Q: The starting design is a nanobody against acylphosphatase. How does it sit on its target?

Target: MNSIRVKLSVRGQVQGVGFRYFTRRTAEALCLTGWVRNCADGSVEAVLEGPEEAVSAALDDLRQGPAGGHVDALHCEKEPYRGEFDGFEVRF

Starting design: QLQLVESGGGLVQAGGSMRLSCAASRNIITFVMGWHRQAPGKQRELVAKIRLFNPNYADSVKGRFTISRDNTKNTVYLQMNSLKVEDTAVYYCAARLSGRIEYYWGQGTQVTVSS

In silico complex, binder last:
Amino acid sequence: MNSIRVKLSVRGQVQGVGFRYFTRRTAEALCLTGWVRNCADGSVEAVLEGPEEAVSAALDDLRQGPAGGHVDALHCEKEPYRGEFDGFEVRF
Amino acid sequence: QLQLVESGGGLVQAGGSMRLSCAASRNIITFVMGWHRQAPGKQRELVAKIRLFNPNYADSVKGRFTISRDNTKNTVYLQMNSLKVEDTAVYYCAARLSGRIEYYWGQGTQVTVSS
């Protein structure tokens, strides 16, 4: 099982629509760790760590986002895996 | 290797309801699961698909059909309400691992809607 780390930048109607909590729900269901936060420029950024198949499944849901929002673009960049998180958190 | 077995098809009157089931041979949590259908003389078309949480539907079935999944039972369902004669087709369960392009297909189940 190969664990990976990705850094996400998500643009669109993604703040104030439950996107961070949708990300947490998705990550927890797939046993992924990391964090998600709103950025000052209106985007959302996140880090996901876990098995590659689970990260891929999370990305499929996040590209669509929750029903109340709209994702215009999701940028995903692979980073070296660190195993540094105990769970998944919403950061402020 | 993933094997898919559909069940629940048959004959139903227009306006009626039917539920299809698709049993998978292994854990499906990282798969995009779906239902496609093929009417006689037509190309196979997507009916509905579901990721972990987000479903998508063809316009022709929105509001009438509901796709769902039970990952603990490795099973996907299609609840079909307000059935129309044009819904008559062979319905196929489909699966694709997230991030991959390969599809796995069931053998199909016949749904026949009579007027």
């Amino acid at each position: 099982m190969n664990s990976i780390r990705v850094k996400l930048s998500v643009r669109g109607q993604v703040q104030g629509v439950g996107f961070r909590y949708f990300t947490r729900r998705t990550a927890e269901a797939l046993c992924l760790t990391g964090w998600v936060r709103n950025c000052a420029d209106g985007s959302v950024e996140a880090v996901l760590e876990g098995p590659e198949e689970a990260v891929s499944a999370a990305l499929d849901d996040l590209r669509q986002g929750p029903a109340g929002g709209h994702v215009d673009a999701l940028h995903c960049e692979k980073e070296p895996y660190r195993g540094e998180f105990d769970g998944f958190e919403v950061r402020f | 290797q993933l094997q898919l077995v559909e069940s629940g098809g048959g004959l139903v009157q227009a306006g009626g309801s039917m539920r299809l089931s698709c049993a998978a041979s292994r854990n499906i949590i990282t798969f995009v699961m779906g239902w496609h259908r093929q009417a006689p003389g037509k190309q196979r078309e997507l009916v509905a698909k579901i990721r972990l949480f987000n479903p998508n539907y063809a316009d022709s079935v929105k509001g009438r059909f509901t796709i769902s999944r039970d990952n603990t039972k490795n099973t996907v369902y299609l609840q079909m309400n307000s059935l129309k004669v044009e819904d008559t087709a062979v319905y196929y369960c489909a699966a694709r691992l997230s991030g991959r392009i390969e599809y796995y297909w069931g053998q199909g189940t016949q749904v026949t809607v009579s007027s």

A: With each chain numbered sequentially rather than by an antibody scheme, the binder's CDR2 gathers around target Asp61 on a mostly helical surface. Binder Leu52, Phe53 and Asn54 hydrogen-bond to that aspartate through their backbones, while the Phe53 ring lies against target Phe22, Arg25 and Thr26. CDR1 meets target Leu30, Glu53 and Ala57, and CDR3 reaches target Glu53, Ser56, Ala57 and Asp60. However believable they seem, all structures and binding effects here are computed, not measured.

Q: What does L52K do?

A: It is predicted to be strongly deleterious, so the starting design remains the incumbent, the best so far. Binder Leu52 rests against target Leu30, whereas the lysine variant cannot be placed reliably. A charged side chain is probably a poor partner for that hydrophobic spot.

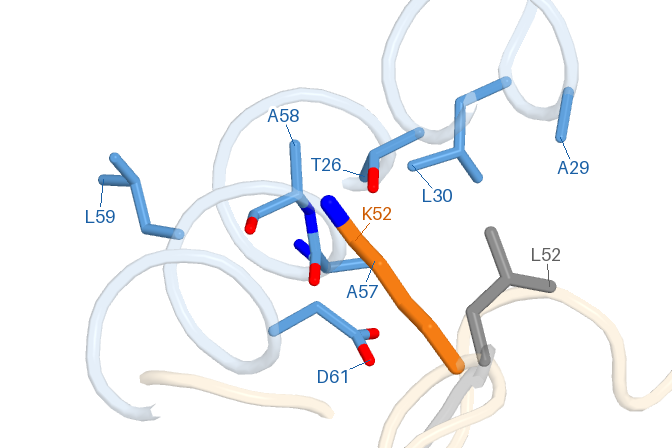
L52K laid onto the earlier pose near target Leu30 and Asp61, with the old side chain gray, the new one orange and target residues blue. Dashes in these pictures mark polar contacts in a single prediction; the text follows the consensus of the predictions, so the two can differ.

Q: How about F53Y/N54S/G99R?

A: Together they are expected to hurt badly, and no trustworthy pose emerges. On the binder, tyrosine adds a hydroxyl to the packed Phe53 ring, serine shortens the side chain that bonds to target Asp61, and arginine brings bulk where Gly99 only grazes target Ser56 and Asp60. Any of these could be responsible.

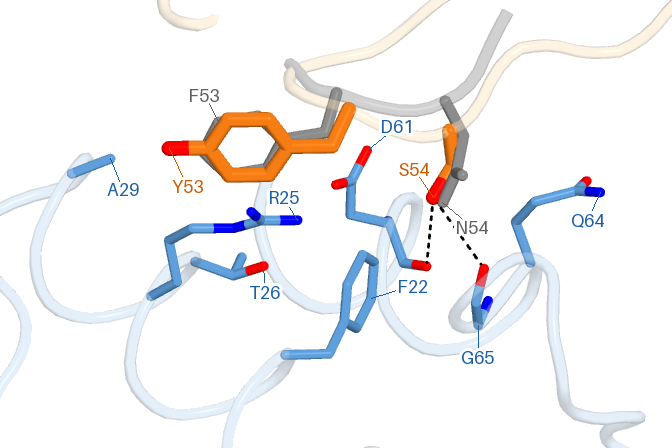
F53Y and N54S with target Phe22, Arg25, Thr26 and Asp61.

Q: And T30I/P55A/I101E?

A: This variant is predicted to be beneficial and becomes the incumbent. Binder position 30 keeps target Glu53 and trades Ala57 for Ala54. Binder Ala55 skims target Gln64 as the proline does, and position 101 has no lasting contact either way. Binder Leu52 gains target Thr26, but Phe53, Leu97 and Ser98 in the binder each lose some packing. The contacts do not clearly explain the gain.

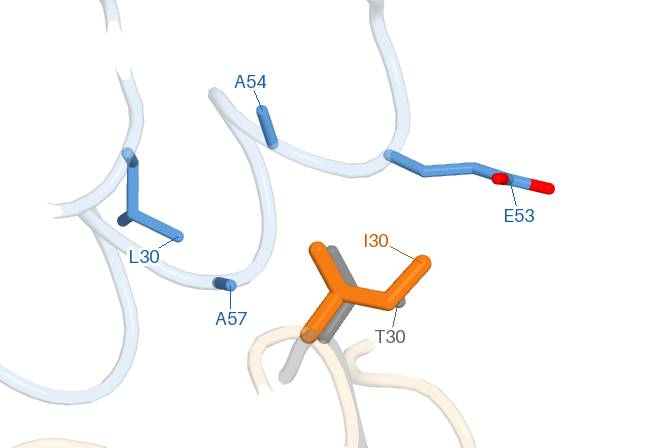
T30I among target Leu30, Glu53, Ala54 and Ala57.

Q: What happens with R51K/N54K/S98H?

A: The prediction is strongly deleterious. In the incumbent, binder Arg51 hydrogen-bonds to target Gln64, binder Asn54 to target Asp61, and binder Ser98 to target Asp60. The variant has no dependable pose. Lysines might seem suited to an acidic surface, but these bonds probably rely on side-chain length and shape as well.

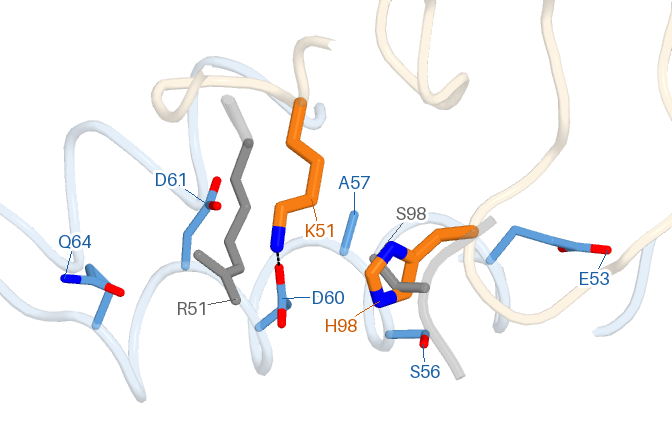
S98H and R51K near target Ser56, Asp60, Asp61 and Gln64.

Q: What about R51S alone?

A: It is expected to help, and it is carried forward. Binder Arg51 lies along target Asp60 and Asp61 and bonds to Gln64; serine instead hydrogen-bonds directly to Asp61. Binder Ile30 picks up target Ala57 and binder Phe53 picks up target Ala29, while binder Leu52 leaves target Thr26. The smaller residue may let the loop settle more comfortably.

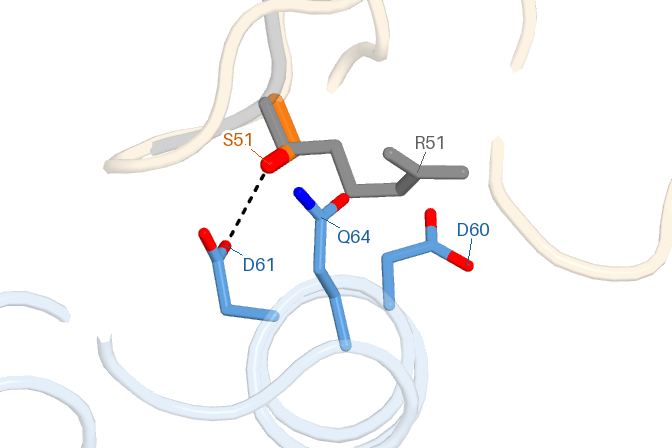
R51S beside target Asp60, Asp61 and Gln64.

Q: How does F53K/N56S fare?

A: It is predicted to be highly deleterious, leaving the binder's placement uncertain. Binder Phe53 covers target Phe22, Arg25, Thr26 and Ala29, while binder Asn56 only brushes target Gln64 at this stage. Swapping the ring for a positive charge near target Arg25 is a plausible cost, though this variant does not separate the changes.

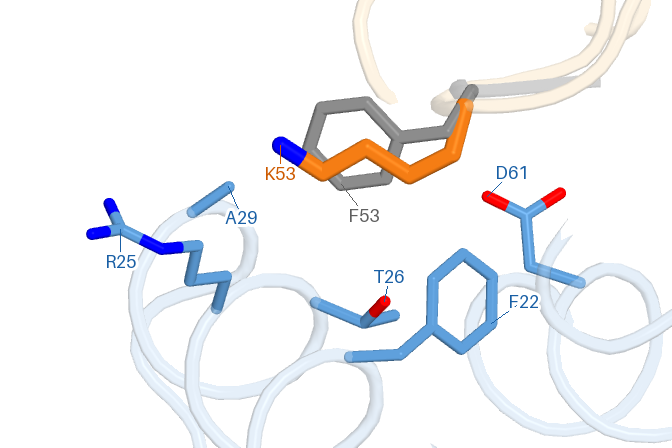
F53K with target Phe22, Arg25, Thr26, Ala29 and Asp61.

Q: What comes of S51R/L52I/N54Y?

A: This combination is expected to hurt a great deal. Binder Arg51 forms a salt bridge with target Asp61, Ile52 still meets target Leu30, and Tyr54 reaches target Phe22, Gln64 and Gly65. Yet binder positions 52 and 54 lose their hydrogen bonds to Asp61, and binder Ile30 and Phe53 lose packing. The new contacts apparently cannot replace that network.

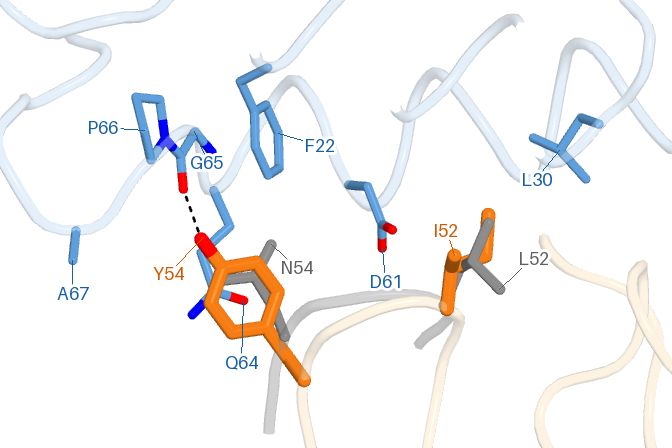
N54Y and L52I near target Phe22, Leu30, Asp61, Gln64 and Gly65.

Q: And N56T/S98E?

A: A large deleterious effect is predicted, with no reliable pose. Binder Ser98 touches target Ser56 and hydrogen-bonds to target Asp60, so a glutamate there would probably set like charges against each other. Binder Asn56 makes only marginal contact with target Gln64, but its replacement may also contribute.

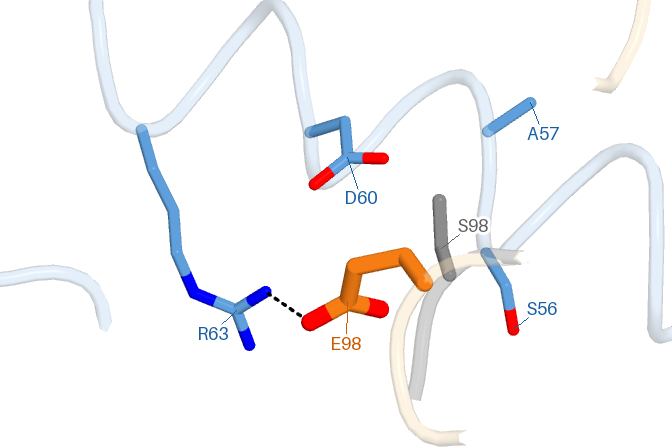
S98E beside target Ser56, Ala57, Asp60 and Arg63.

Q: What does I30V/L97K do?

A: The pair is predicted to be beneficial, making this the new incumbent. Binder Val30 keeps isoleucine's contacts with target Glu53 and Ala57. In CDR3, Leu97 hardly reaches target Glu53, whereas Lys97 forms a salt bridge with it, and binder Ser98 regains target Ala57. The charge pairing is a likely explanation, although valine's share is unknown.

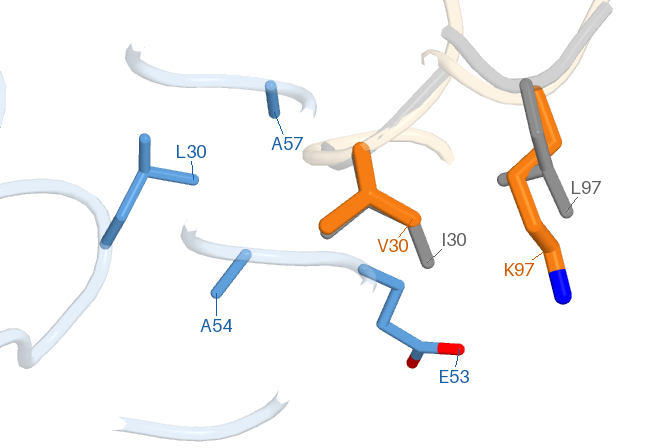
I30V and L97K with target Leu30, Glu53, Ala54 and Ala57.

Q: How about A55V?

A: That change is expected to hurt, so alanine stays. Either residue at this CDR2 position only skims target Gln64, and the contacts leave the loss unexplained. A beta-branched side chain might suit the loop's shape less well.

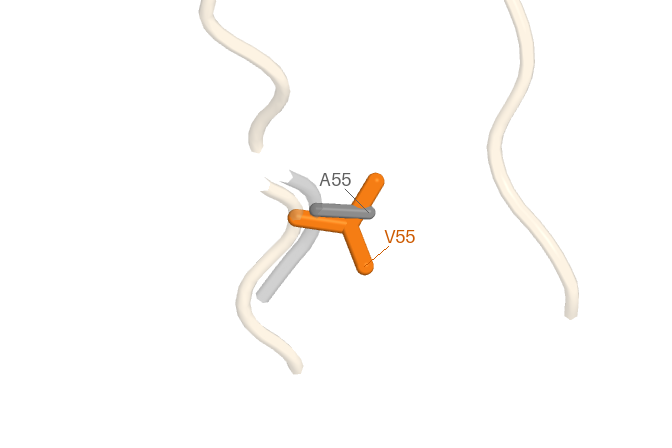
A55V, with no target residue close enough to be drawn.

Q: What about N56S by itself?

A: It is predicted to be deleterious. In the current incumbent, binder Asn56 hydrogen-bonds to target Gln64, while serine holds no steady contact. Serine can make hydrogen bonds too, but it is probably too short to span this gap.

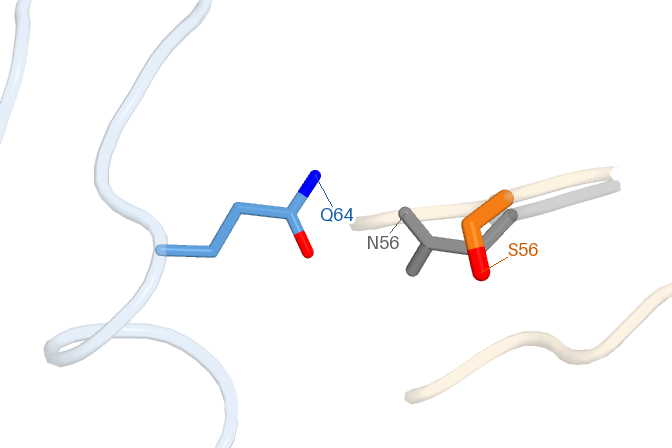
N56S next to target Gln64.

Q: And L52Y/N56Y?

A: These are expected to hurt. Binder Tyr52 keeps target Leu30 and the backbone bond to Asp61, and adds target Ala29, but binder Tyr56 loses target Gln64. Some contacts appear elsewhere, including binder Val32 against target Asp60. However, binder Ile29 comes off target Leu30, and binder Asn54 loses its side-chain bond to the Asp61 side chain. The larger rings may shift the whole fit.

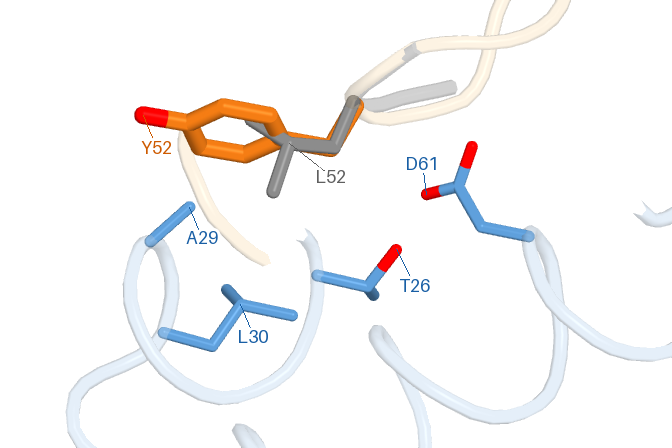
L52Y among target Thr26, Ala29, Leu30 and Asp61.

Q: What is the effect of E102S?

A: It is predicted to be neutral, and the incumbent keeps its glutamate. Neither side chain at this CDR3 position has a persistent contact with the target, which is consistent with so little difference.

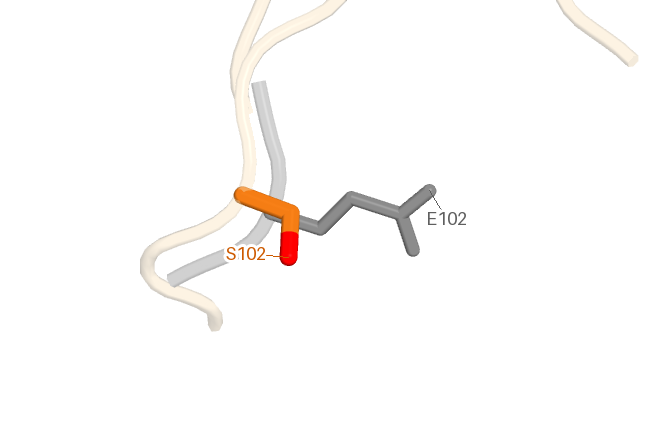
E102S, with no target residue near enough to appear.

Q: How does I29R/V30L fare?

A: The predicted effect is deleterious. Binder Ile29 lies against target Leu30; arginine gives that up for a hydrogen bond to the backbone of target Ala29. Leucine at binder position 30 keeps target Glu53 but moves from Ala57 to Ala54. Binder Asn54 and Lys97 gain contacts, but perhaps too little to offset CDR1's altered hydrophobic packing.

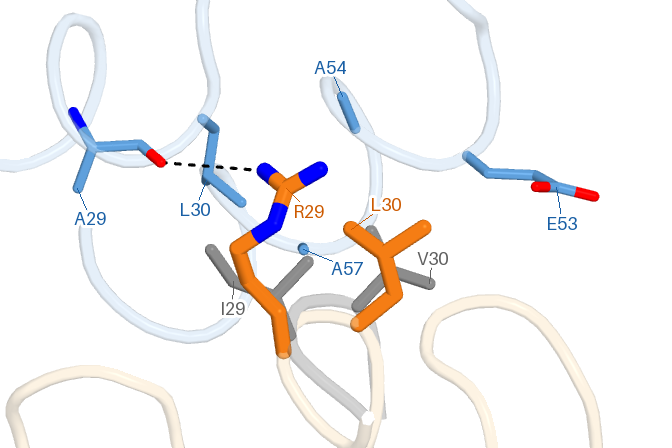
V30L and I29R near target Ala29, Leu30, Glu53, Ala54 and Ala57.

Q: What happens with S51T/N54D/N56D?

A: It is expected to hurt severely, and the variant cannot be positioned with confidence. Binder Ser51 and Asn54 bond to target Asp61, and binder Asn56 to target Gln64. Aspartate resembles asparagine in shape but replaces its hydrogen-bond donor with a negative charge, probably unwelcome near target Asp60 and Asp61. Threonine's extra methyl group could also interfere.

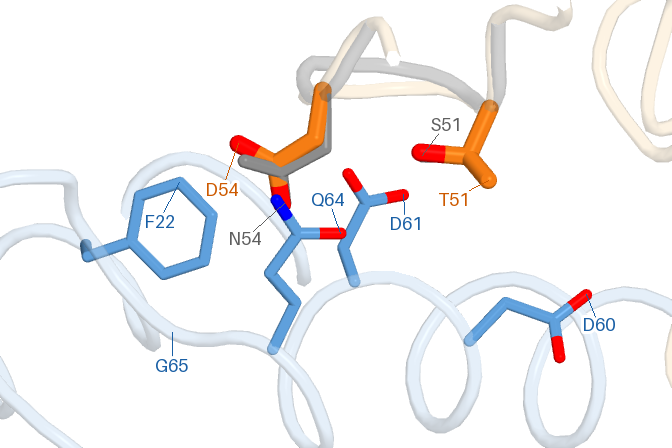
N54D and S51T laid onto the earlier pose, with target Asp60, Asp61, Gln64 and Gly65.

Q: And S51G/K97L/E102S?

A: This variant is predicted to be strongly deleterious. Binder Gly51 lacks serine's hydrogen bond to target Asp61, and binder Leu97 touches target Glu53 without a salt bridge. Binder Asn54 also loses a bond to Asp61, and binder Phe53 and Ser98 lose some packing. Since E102S alone appears neutral, the cost probably comes from S51G, K97L or both.

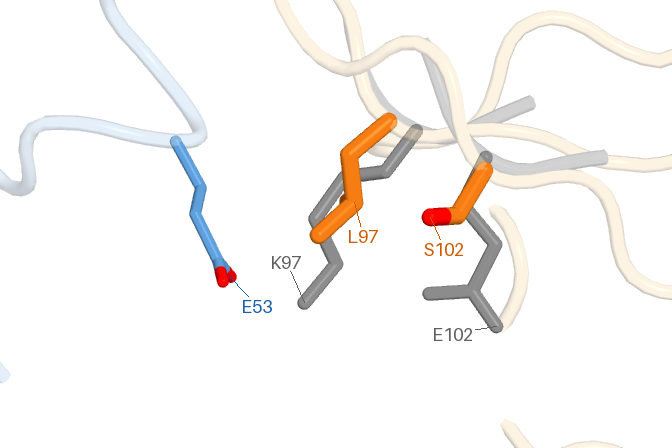
K97L and E102S with target Glu53.

Q: Which design comes out best overall?

A: The incumbent carrying T30V/R51S/P55A/L97K/I101E relative to the start, a set of changes predicted to be strongly beneficial, with a confidently modelled interface.

Final design: QLQLVESGGGLVQAGGSMRLSCAASRNIIVFVMGWHRQAPGKQRELVAKISLFNANYADSVKGRFTISRDNTKNTVYLQMNSLKVEDTAVYYCAARKSGREEYYWGQGTQVTVSS

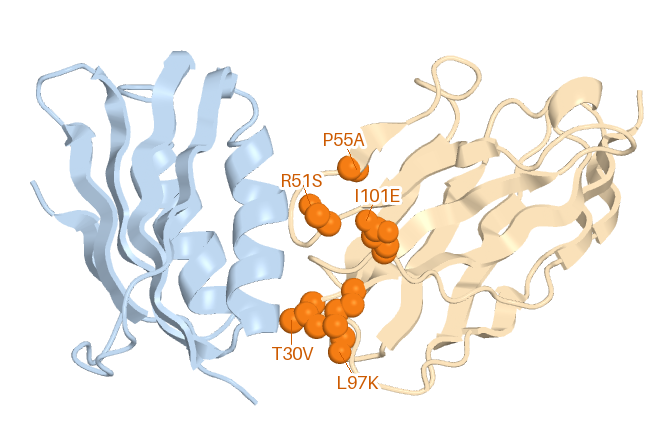
The whole final complex, with the target pale blue, the binder pale orange and side chains that differ from the start as orange spheres.

Q: What does this target want from a binder?

A: The predictions favor a CDR2 that surrounds target Asp61 with hydrogen bonds, from a small Ser51, the amide of Asn54 and the backbone of positions 52 to 54. Binder Asn56 supplies the reach to target Gln64. Beside this polar center they favor hydrophobic side chains: binder Phe53 over target Phe22, Arg25, Thr26 and Ala29, binder Leu52 and Ile29 against target Leu30, and a compact Val30 by target Glu53 and Ala57. In CDR3, they favor a positive Lys97 facing target Glu53 and a small hydroxyl, Ser98, facing target Asp60.

Single changes argue against lysine at binder position 52, valine at 55 and serine at 56. Combined changes suggest, less certainly, avoiding acidic residues near target Asp60 and Asp61, replacement of binder Phe53 or Asn54, and bulky side chains that gain new contacts at the expense of the hydrogen bonds around target Asp61.